A nanobody against the Deinococcus ligand-binding protein SH3

How does a binder grip a surface made largely of small side chains and exposed backbone? That was the problem posed by this site on the ligand-binding protein SH3 from Deinococcus, where strands and loops offered many alanines, threonines and glycines, with a few arginines and aromatic rings among them.

The target sequence, possibly one domain of the protein, was: MKRFLMLAVLLSTAAQAATGVMTSNVNLRRTASASGIVLTVIPKGTSLTVACTGSWCRTTYKGQSGYVAKSLVRMQTATTSLSTPPQPAQRAEVVYANCTAAKAAGAAPIMRGQPGYRPKLDRDNDGVACE

The starting nanobody was: QVQLVESGGGMVQPGGSLRLSCAASGFTIYEYDMAWVRRAPGKGPEWVSTIFAFGSDKYYADSVKGRFTISRDNAKNTLYLQMNSLKPEDTALYYCARGNPDYPFFSGRAYDYWGQGTQVTVSS

Predicted structure:
């Protein structure tokens, strides 16, 4: 008989997209494994959009996509401000102030459903922001 | 020559299930991010889900999380989307798309090849 543990693991493994900062020089690996082939090294302090599942984050650095260890990434958390009214619990999210910021991050154009899409950035409301 | 051919669409009642397939040729599916994107009637495209290259990590839009499962069979070079607990708002033309490794996975330019799409209709 299969154990219930496998079903629970599948329900908890969805990736979480956010802006993250490398807390050290970090290996960008081909696979999500400590033994994965190192593609390049990302310098400490580099800020990237990441999608994290478990212990690994998918990201892209200088046109190369791969995986970084989540433990070496400081995630930007949803805002909490001393002068802001209490808000519902928020997840870490990718937020661009304007299309210039989205383009600088390499995100543009942004499709609805993708990290960083907001209707405010989609002036003609065609499902694609920052064209 | 890169080709993507979707199948498995159809009509289903709310709460039903469908499994979409995308047969790929001209490249090795494991080496690319692969995505499902849908276009509802009168609306622009909406990203649904991505499975990442060289791994099994998966990423979903909030609108489908917990209901849809992306997967692939490397031996058959085929991408799948299992859709459960379907809702009328899931009615759309569903496209299979290949990730362009020159762009971030979160960019709308991330997809360099698309199929013709397969229609999913969810209605009473």
């Amino acid at each position: 008989m299969k154990r219930f543990l496998m079903l629970a693991v599948l329900l908890s493994t969805a990736a979480q997209a956010a802006t993250g900062v490398m807390t050290s020089n970090v290996n960008l690996r081909r696979t999500a494994s400590a033994s994965g082939i190192v593609l390049t090294v990302i310098p400490k302090g580099t800020s990237l959009t990441v999608a994290c599942t478990g212990s690994w984050c998918r990201t892209t650095y200088k046109g190369q996509s791969g995986y970084v260890a989540k433990s070496l990434v400081r995630m930007q958390t949803a805002t909490t401000s001393l002068s802001t009214p209490p808000q519902p619990a928020q997840r870490a999210e990718v937020v661009y102030a304007n299309c210039t910021a989205a383009k600088a991050a390499g995100a543009a154009p942004i499709m609805r459903g993708q990290p960083g899409y907001r209707p405010k950035l989609d002036r003609d409301n065609d499902g694609v922001a920052c064209e | 020559q890169v080709q993507l051919v979707e199948s498995g669409g159809g009509m289903v009642q709310p709460g039903g299930s469908l499994r979409l397939s995308c047969a790929a040729s001209g490249f090795t599916i494991y080496e690319y991010d692969m995505a499902w994107v849908r276009r509802a009637p009168g609306k622009g495209p909406e990203w649904v889900s991505t499975i990442f290259a060289f791994g099994s990590d998966k990423y979903y839009a909030d609108s489908v999380k917990g209901r849809f499962t992306i997967s692939r069979d490397n031996a058959k070079n085929t991408l799948y989307l299992q859709m459960n607990s379907l809702k009328p708002e899931d009615t759309a033309l569903y496209y299979c798309a290949r990730g362009n490794p020159d762009y971030p996975f979160f960019s709308g330019r991330a997809y360099d090849y698309w199929g013709q799409g397969t229609q999913v209709t969810v209605s009473s």

All structures and outcomes here were computed, and none was checked by experiment. Residues were numbered sequentially along each chain, without an antibody numbering scheme. Each design was made from the best one so far, called the template, and compared with it.

At the start, the binder's D33 in CDR1 formed a salt bridge with target R58, against which binder F52 and F105 also lay. CDR2 reached target A15 and Y67, CDR3 ran along the target loop from G106 to P115, and framework residues V37, P45 and W47 gathered around target M111.

The first design, Y59->E, ranked far worse. In CDR2, the tyrosine had rested against target A15, A17 and P115, and with glutamate the binder could not be placed reliably. A charged carboxylate was probably a poor substitute for a broad ring on this nonpolar patch.

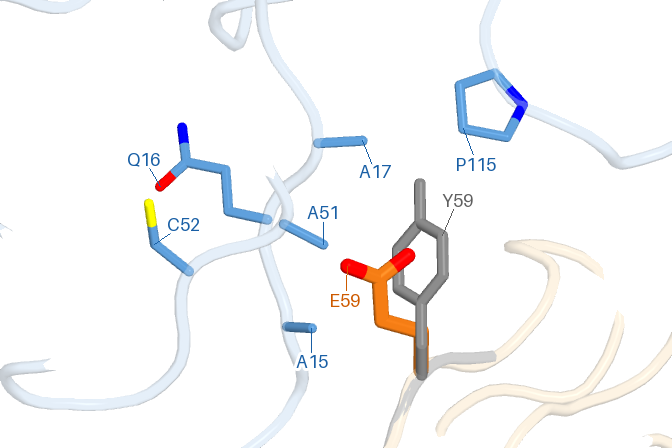
Y59->E overlaid on the template pose near target A15, A17 and P115, with the old side chain gray, the new one orange and target residues blue. Throughout, dashed lines are the polar contacts of just the one model drawn; the text goes by what most predictions agree on, which may be fewer bonds.

For A53->G, the predicted effect was negative. This CDR2 alanine had hydrogen-bonded to target Y67 through its backbone, and the variant had no dependable pose. Glycine could make the same bond, so the contact alone did not explain the loss, although added flexibility may have unsettled the loop.

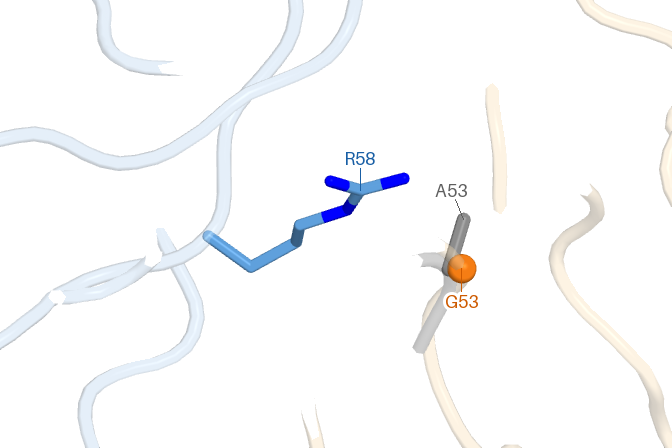
A53->G overlaid on the template pose, with target R58.

G55->S/D57->F gave a far better predicted binder. In CDR2, G55 had only grazed target Y67, whereas serine lay against it and formed a hydrogen bond. D57 had touched target T53, while phenylalanine also reached A32, W56 and Y67. Elsewhere, binder F105 gained contact with target V50. A ring plausibly suited this aromatic patch better than a carboxylate that was costly to strip of water, but neither edit was tested alone. Both entered the template.

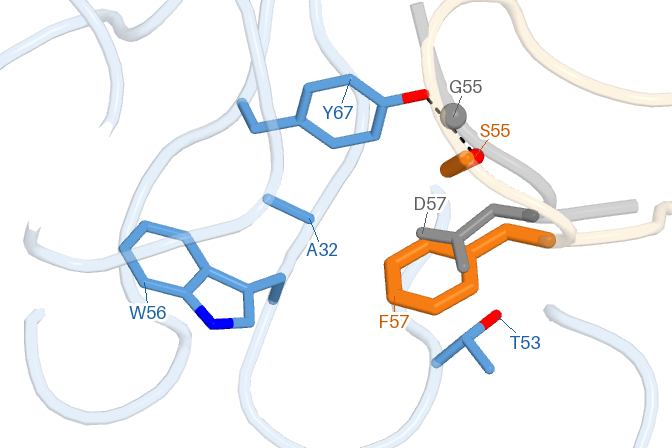
G55->S/D57->F with target A32, T53, W56 and Y67.

F52->Y/A53->Y ranked far worse than this new template. Binder F52 had leaned on target A51 and R58, next to the backbone bond from binder A53 to target Y67. No trustworthy complex emerged, perhaps because an added hydroxyl and a whole new ring crowded this part of CDR2.

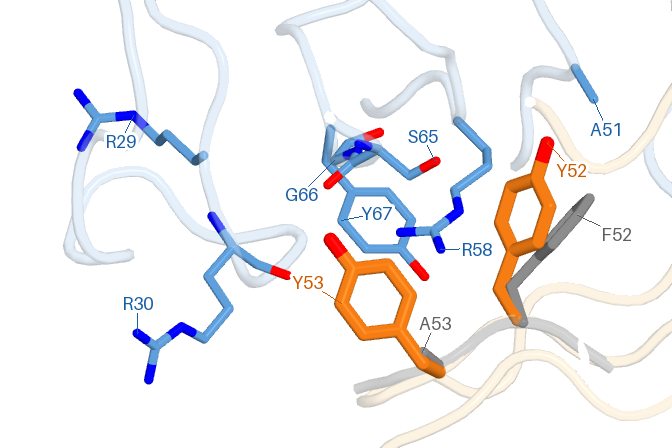
F52->Y/A53->Y overlaid on the template pose, near target A51, R58 and Y67.

The predicted effect of F52->Y/Y111->H was strongly negative. Y52 kept contact with target R58 but lost A51. In CDR3, Y111 had brushed target M111 and Q114, while histidine found no lasting partner. Although some neighbors gained contacts, binder P101 lost its backbone hydrogen bond to target S65, and binder S107 let go of target A107 and Q114. Either edit could have shifted CDR3.

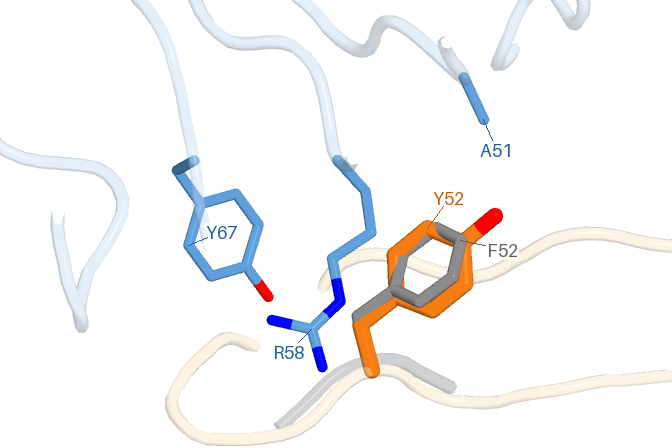
F52->Y with target A51, R58 and Y67.

P101->V/F105->Y was a much poorer predicted binder. Within CDR3, the backbone of P101 had bonded to target S65, and F105 had nestled against target V50, A51 and R58. The variant's placement was uncertain. Losing proline's rigidity or pushing a hydroxyl into a largely nonpolar contact could have been responsible.

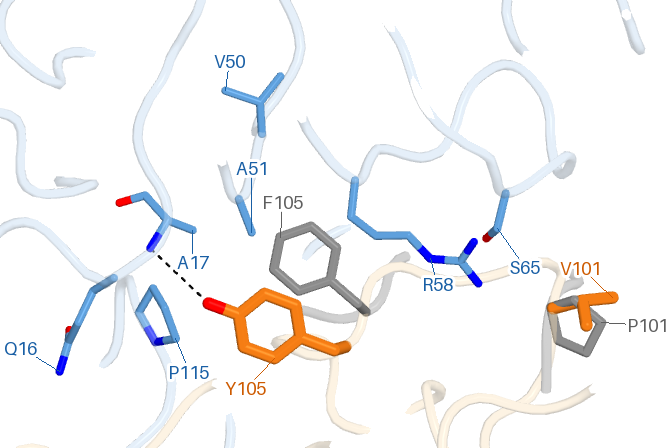
P101->V/F105->Y with target V50, A51, R58 and S65.

With D33->Y/F105->K, the design ranked far worse. The edits removed both the acid paired with target R58 and a ring lying against it, and no reliable pose remained. Putting lysine near an arginine that had just lost its countercharge was probably unfavorable.

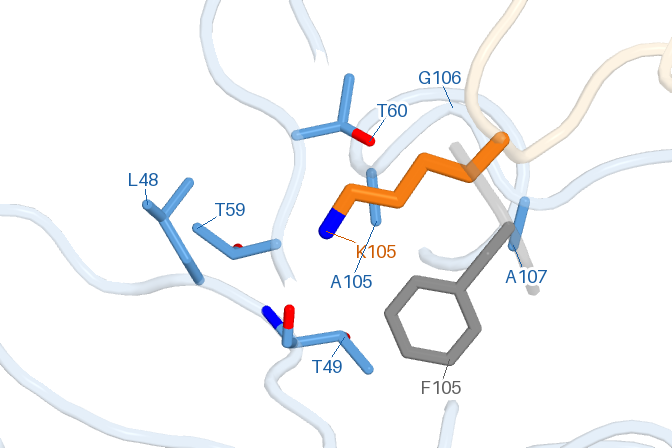
F105->K overlaid on the template pose, near target T49, T59, T60 and A107.

For D102->S, the predicted effect was positive. This CDR3 aspartate had only skimmed target G63, and serine made similarly faint contact with T60 and G63. The contacts did not explain the gain, though a small neutral group may have been easier to accommodate at the interface's edge. S102 was carried forward.

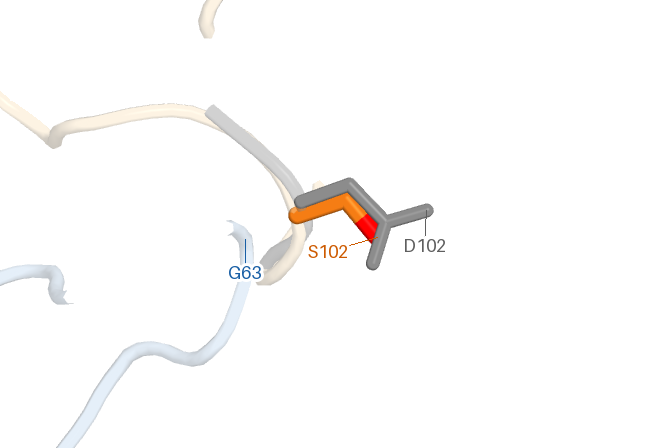
D102->S with target G63.

K58->T/F106->Y ranked better. In CDR2, threonine kept the backbone-to-backbone hydrogen bond that lysine had made with target A15. In CDR3, tyrosine preserved the ring's contacts with target T49, A107 and P115 and added a hydrogen bond to the backbone of target A105. A hydroxyl with a ready partner was an appealing explanation, but T58 may also have contributed. The template took on both edits.

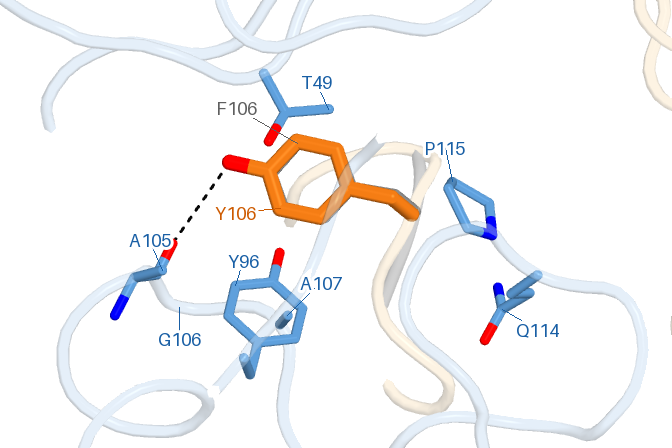
F106->Y with target T49, A105, A107 and P115.

F52->L/Y106->K made a far poorer predicted binder. Leucine replaced the ring beside target A51 and R58, and lysine replaced the ring among target T49, A107 and P115, along with its hydroxyl. The complex could not be modelled with confidence, suggesting that at least one of these sites needed a flat aromatic face.

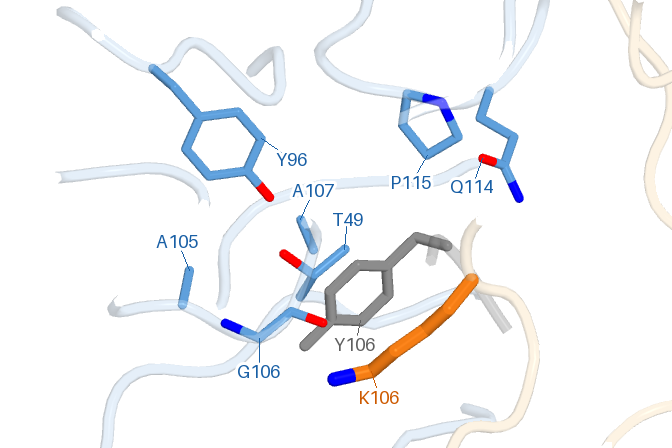
Y106->K overlaid on the template pose, near target T49, A105, A107 and P115.

The predicted effect of S56->I/T58->Y was negative. Neither serine nor isoleucine at CDR2 position 56 engaged the target consistently. Y58 kept the backbone bond to target A15, lay against A14 and hydrogen-bonded to the backbone of S12, while CDR3 gained contacts with target S65 and G106. These additions did not account for the result; an exposed, greasy isoleucine was one possible cost.

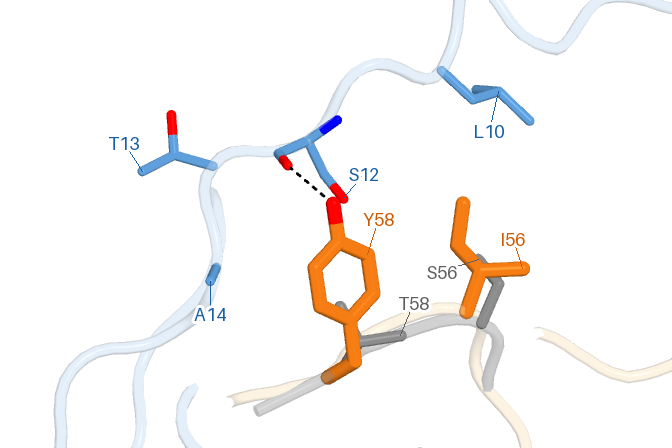
S56->I/T58->Y with target S12, T13 and A14.

S102->K/G108->E ranked worse. Lysine, like serine, only grazed target T60 and G63. Binder G108, however, had made backbone hydrogen bonds to target P109 and Q114, which glutamate traded for glancing contact with M111 and V128. Binder W47, F105 and Y106 also lost contacts with target M111, V50 and A105, respectively. Glycine probably allowed a close approach that a side chain obstructed, though the edits were not separated.

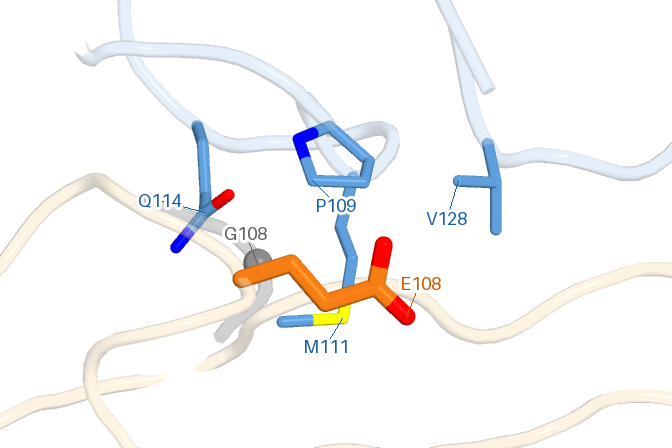
G108->E with target P109, M111, Q114 and V128.

F57->L/Y59->R was a much poorer predicted binder. F57 had spanned target A32, T53, W56 and Y67, and Y59 had covered target A15, A17 and P115. Without these CDR2 rings, no convincing pose appeared. As with glutamate earlier, a charge at position 59 seemed ill matched to alanines and proline, and leucine may have covered too little surface.

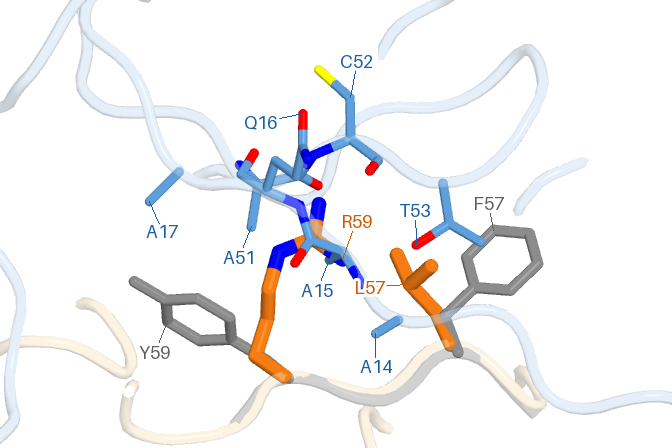
F57->L/Y59->R overlaid on the template pose, near target A15, A17 and T53.

For S102->R/Y106->K, the predicted effect was strongly negative. Arginine replaced a serine at the fringe of the interface, while lysine removed the tyrosine's packing and its bond to target A105. The binding arrangement became uncertain. Both designs containing K106 had now fared badly, which cast suspicion on it without isolating it.

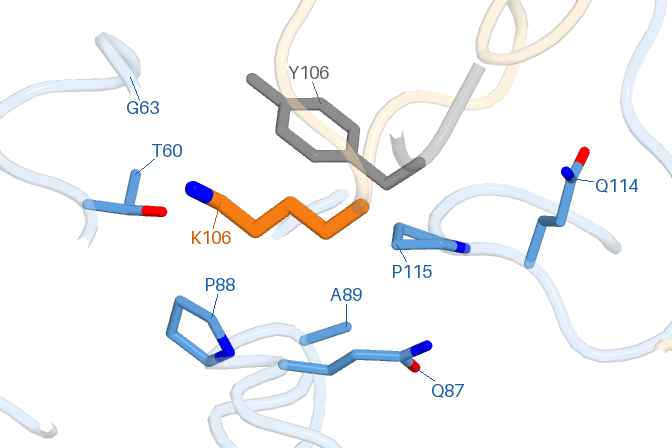
Y106->K with target T60, G63, Q114 and P115.

D33->N/F57->Y ranked far worse. Asparagine kept aspartate's shape but lacked the charge for a salt bridge with target R58, and tyrosine added a hydroxyl to the ring beside target W56 and Y67. Conservative as both edits looked, together they left no dependable pose.

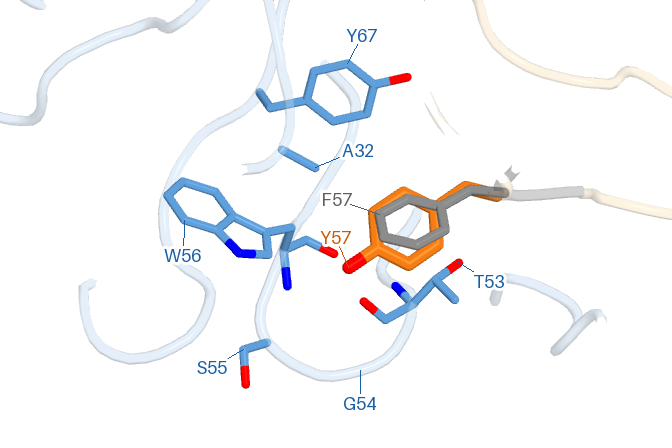
F57->Y overlaid on the template pose, near target A32, T53, W56 and Y67.

D33->F/F57->L gave a far poorer predicted binder. Target R58 again lost its acidic partner, the patch around target W56 lost the binder's ring, and the binder could not be placed securely. Either loss might have been enough.

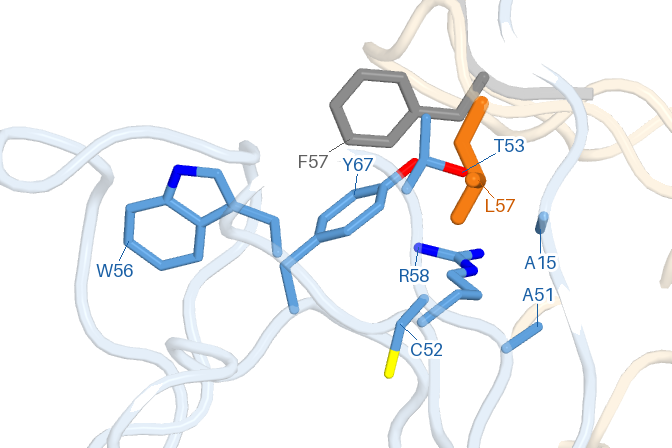
F57->L overlaid on the template pose, near target T53, W56 and Y67.

With T58->F/S107->H, the design ranked far worse. F58 retained the backbone bond to target A15 and spread over S12, T13 and A14. In CDR3, S107 had touched target A107 and bonded through its backbone to Q114, whereas histidine bonded to the backbone of target A108. Binder Y60 lost contact with target A14, and binder Y106 lost its bond to target A105. The larger side chains may have won their contacts by displacing more useful ones.

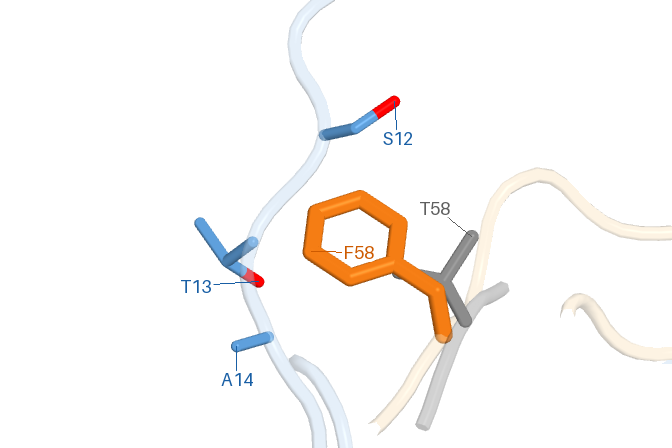
T58->F with target S12, T13 and A14.

The best design overall carried G55->S/D57->F/K58->T/D102->S/F106->Y. It ranked far better than the start, and its interface was predicted with confidence.

Its sequence was: QVQLVESGGGMVQPGGSLRLSCAASGFTIYEYDMAWVRRAPGKGPEWVSTIFAFSSFTYYADSVKGRFTISRDNAKNTLYLQMNSLKPEDTALYYCARGNPSYPFYSGRAYDYWGQGTQVTVSS

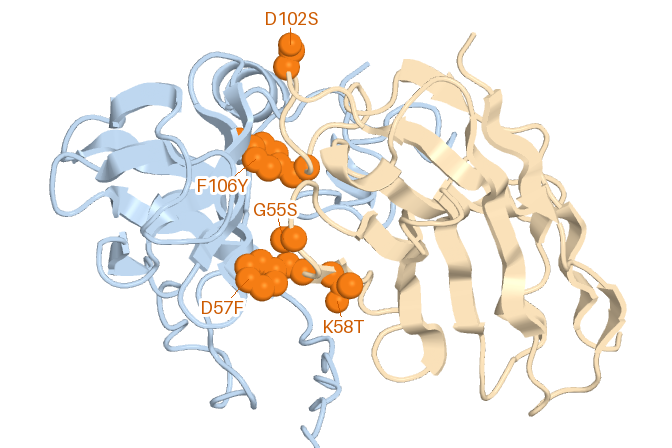
The whole final complex, with the target pale blue, the binder pale orange and side chains that differ from the start as orange spheres.

What, then, did this target want? Around its R58, the predictions favored an acid at binder position 33 and phenylalanines at 52 and 105. In CDR2, they favored alanine over glycine at 53, serine at 55 together with phenylalanine at 57 against the target's aromatic patch, and tyrosine at 59 over the target's alanines and proline. Binder position 58 kept its backbone bond with every side chain tried, and held threonine in the best design.

In CDR3, the predictions favored a small neutral serine at 102, a tyrosine at 106 that both packed and hydrogen-bonded, and the retention of P101, S107 and G108, whose backbones bonded to the target. The framework contacts around target M111 also formed part of the interface, but those residues were never edited.

Because most edits came in pairs, the preferences at 53, 59 and 102 had the most direct support. With that caution, the predictions argued against replacing interface rings with charged or smaller side chains, removing the countercharge to target R58, and adding bulk where the binder's backbone lay close to the target, even when that bulk brought new contacts.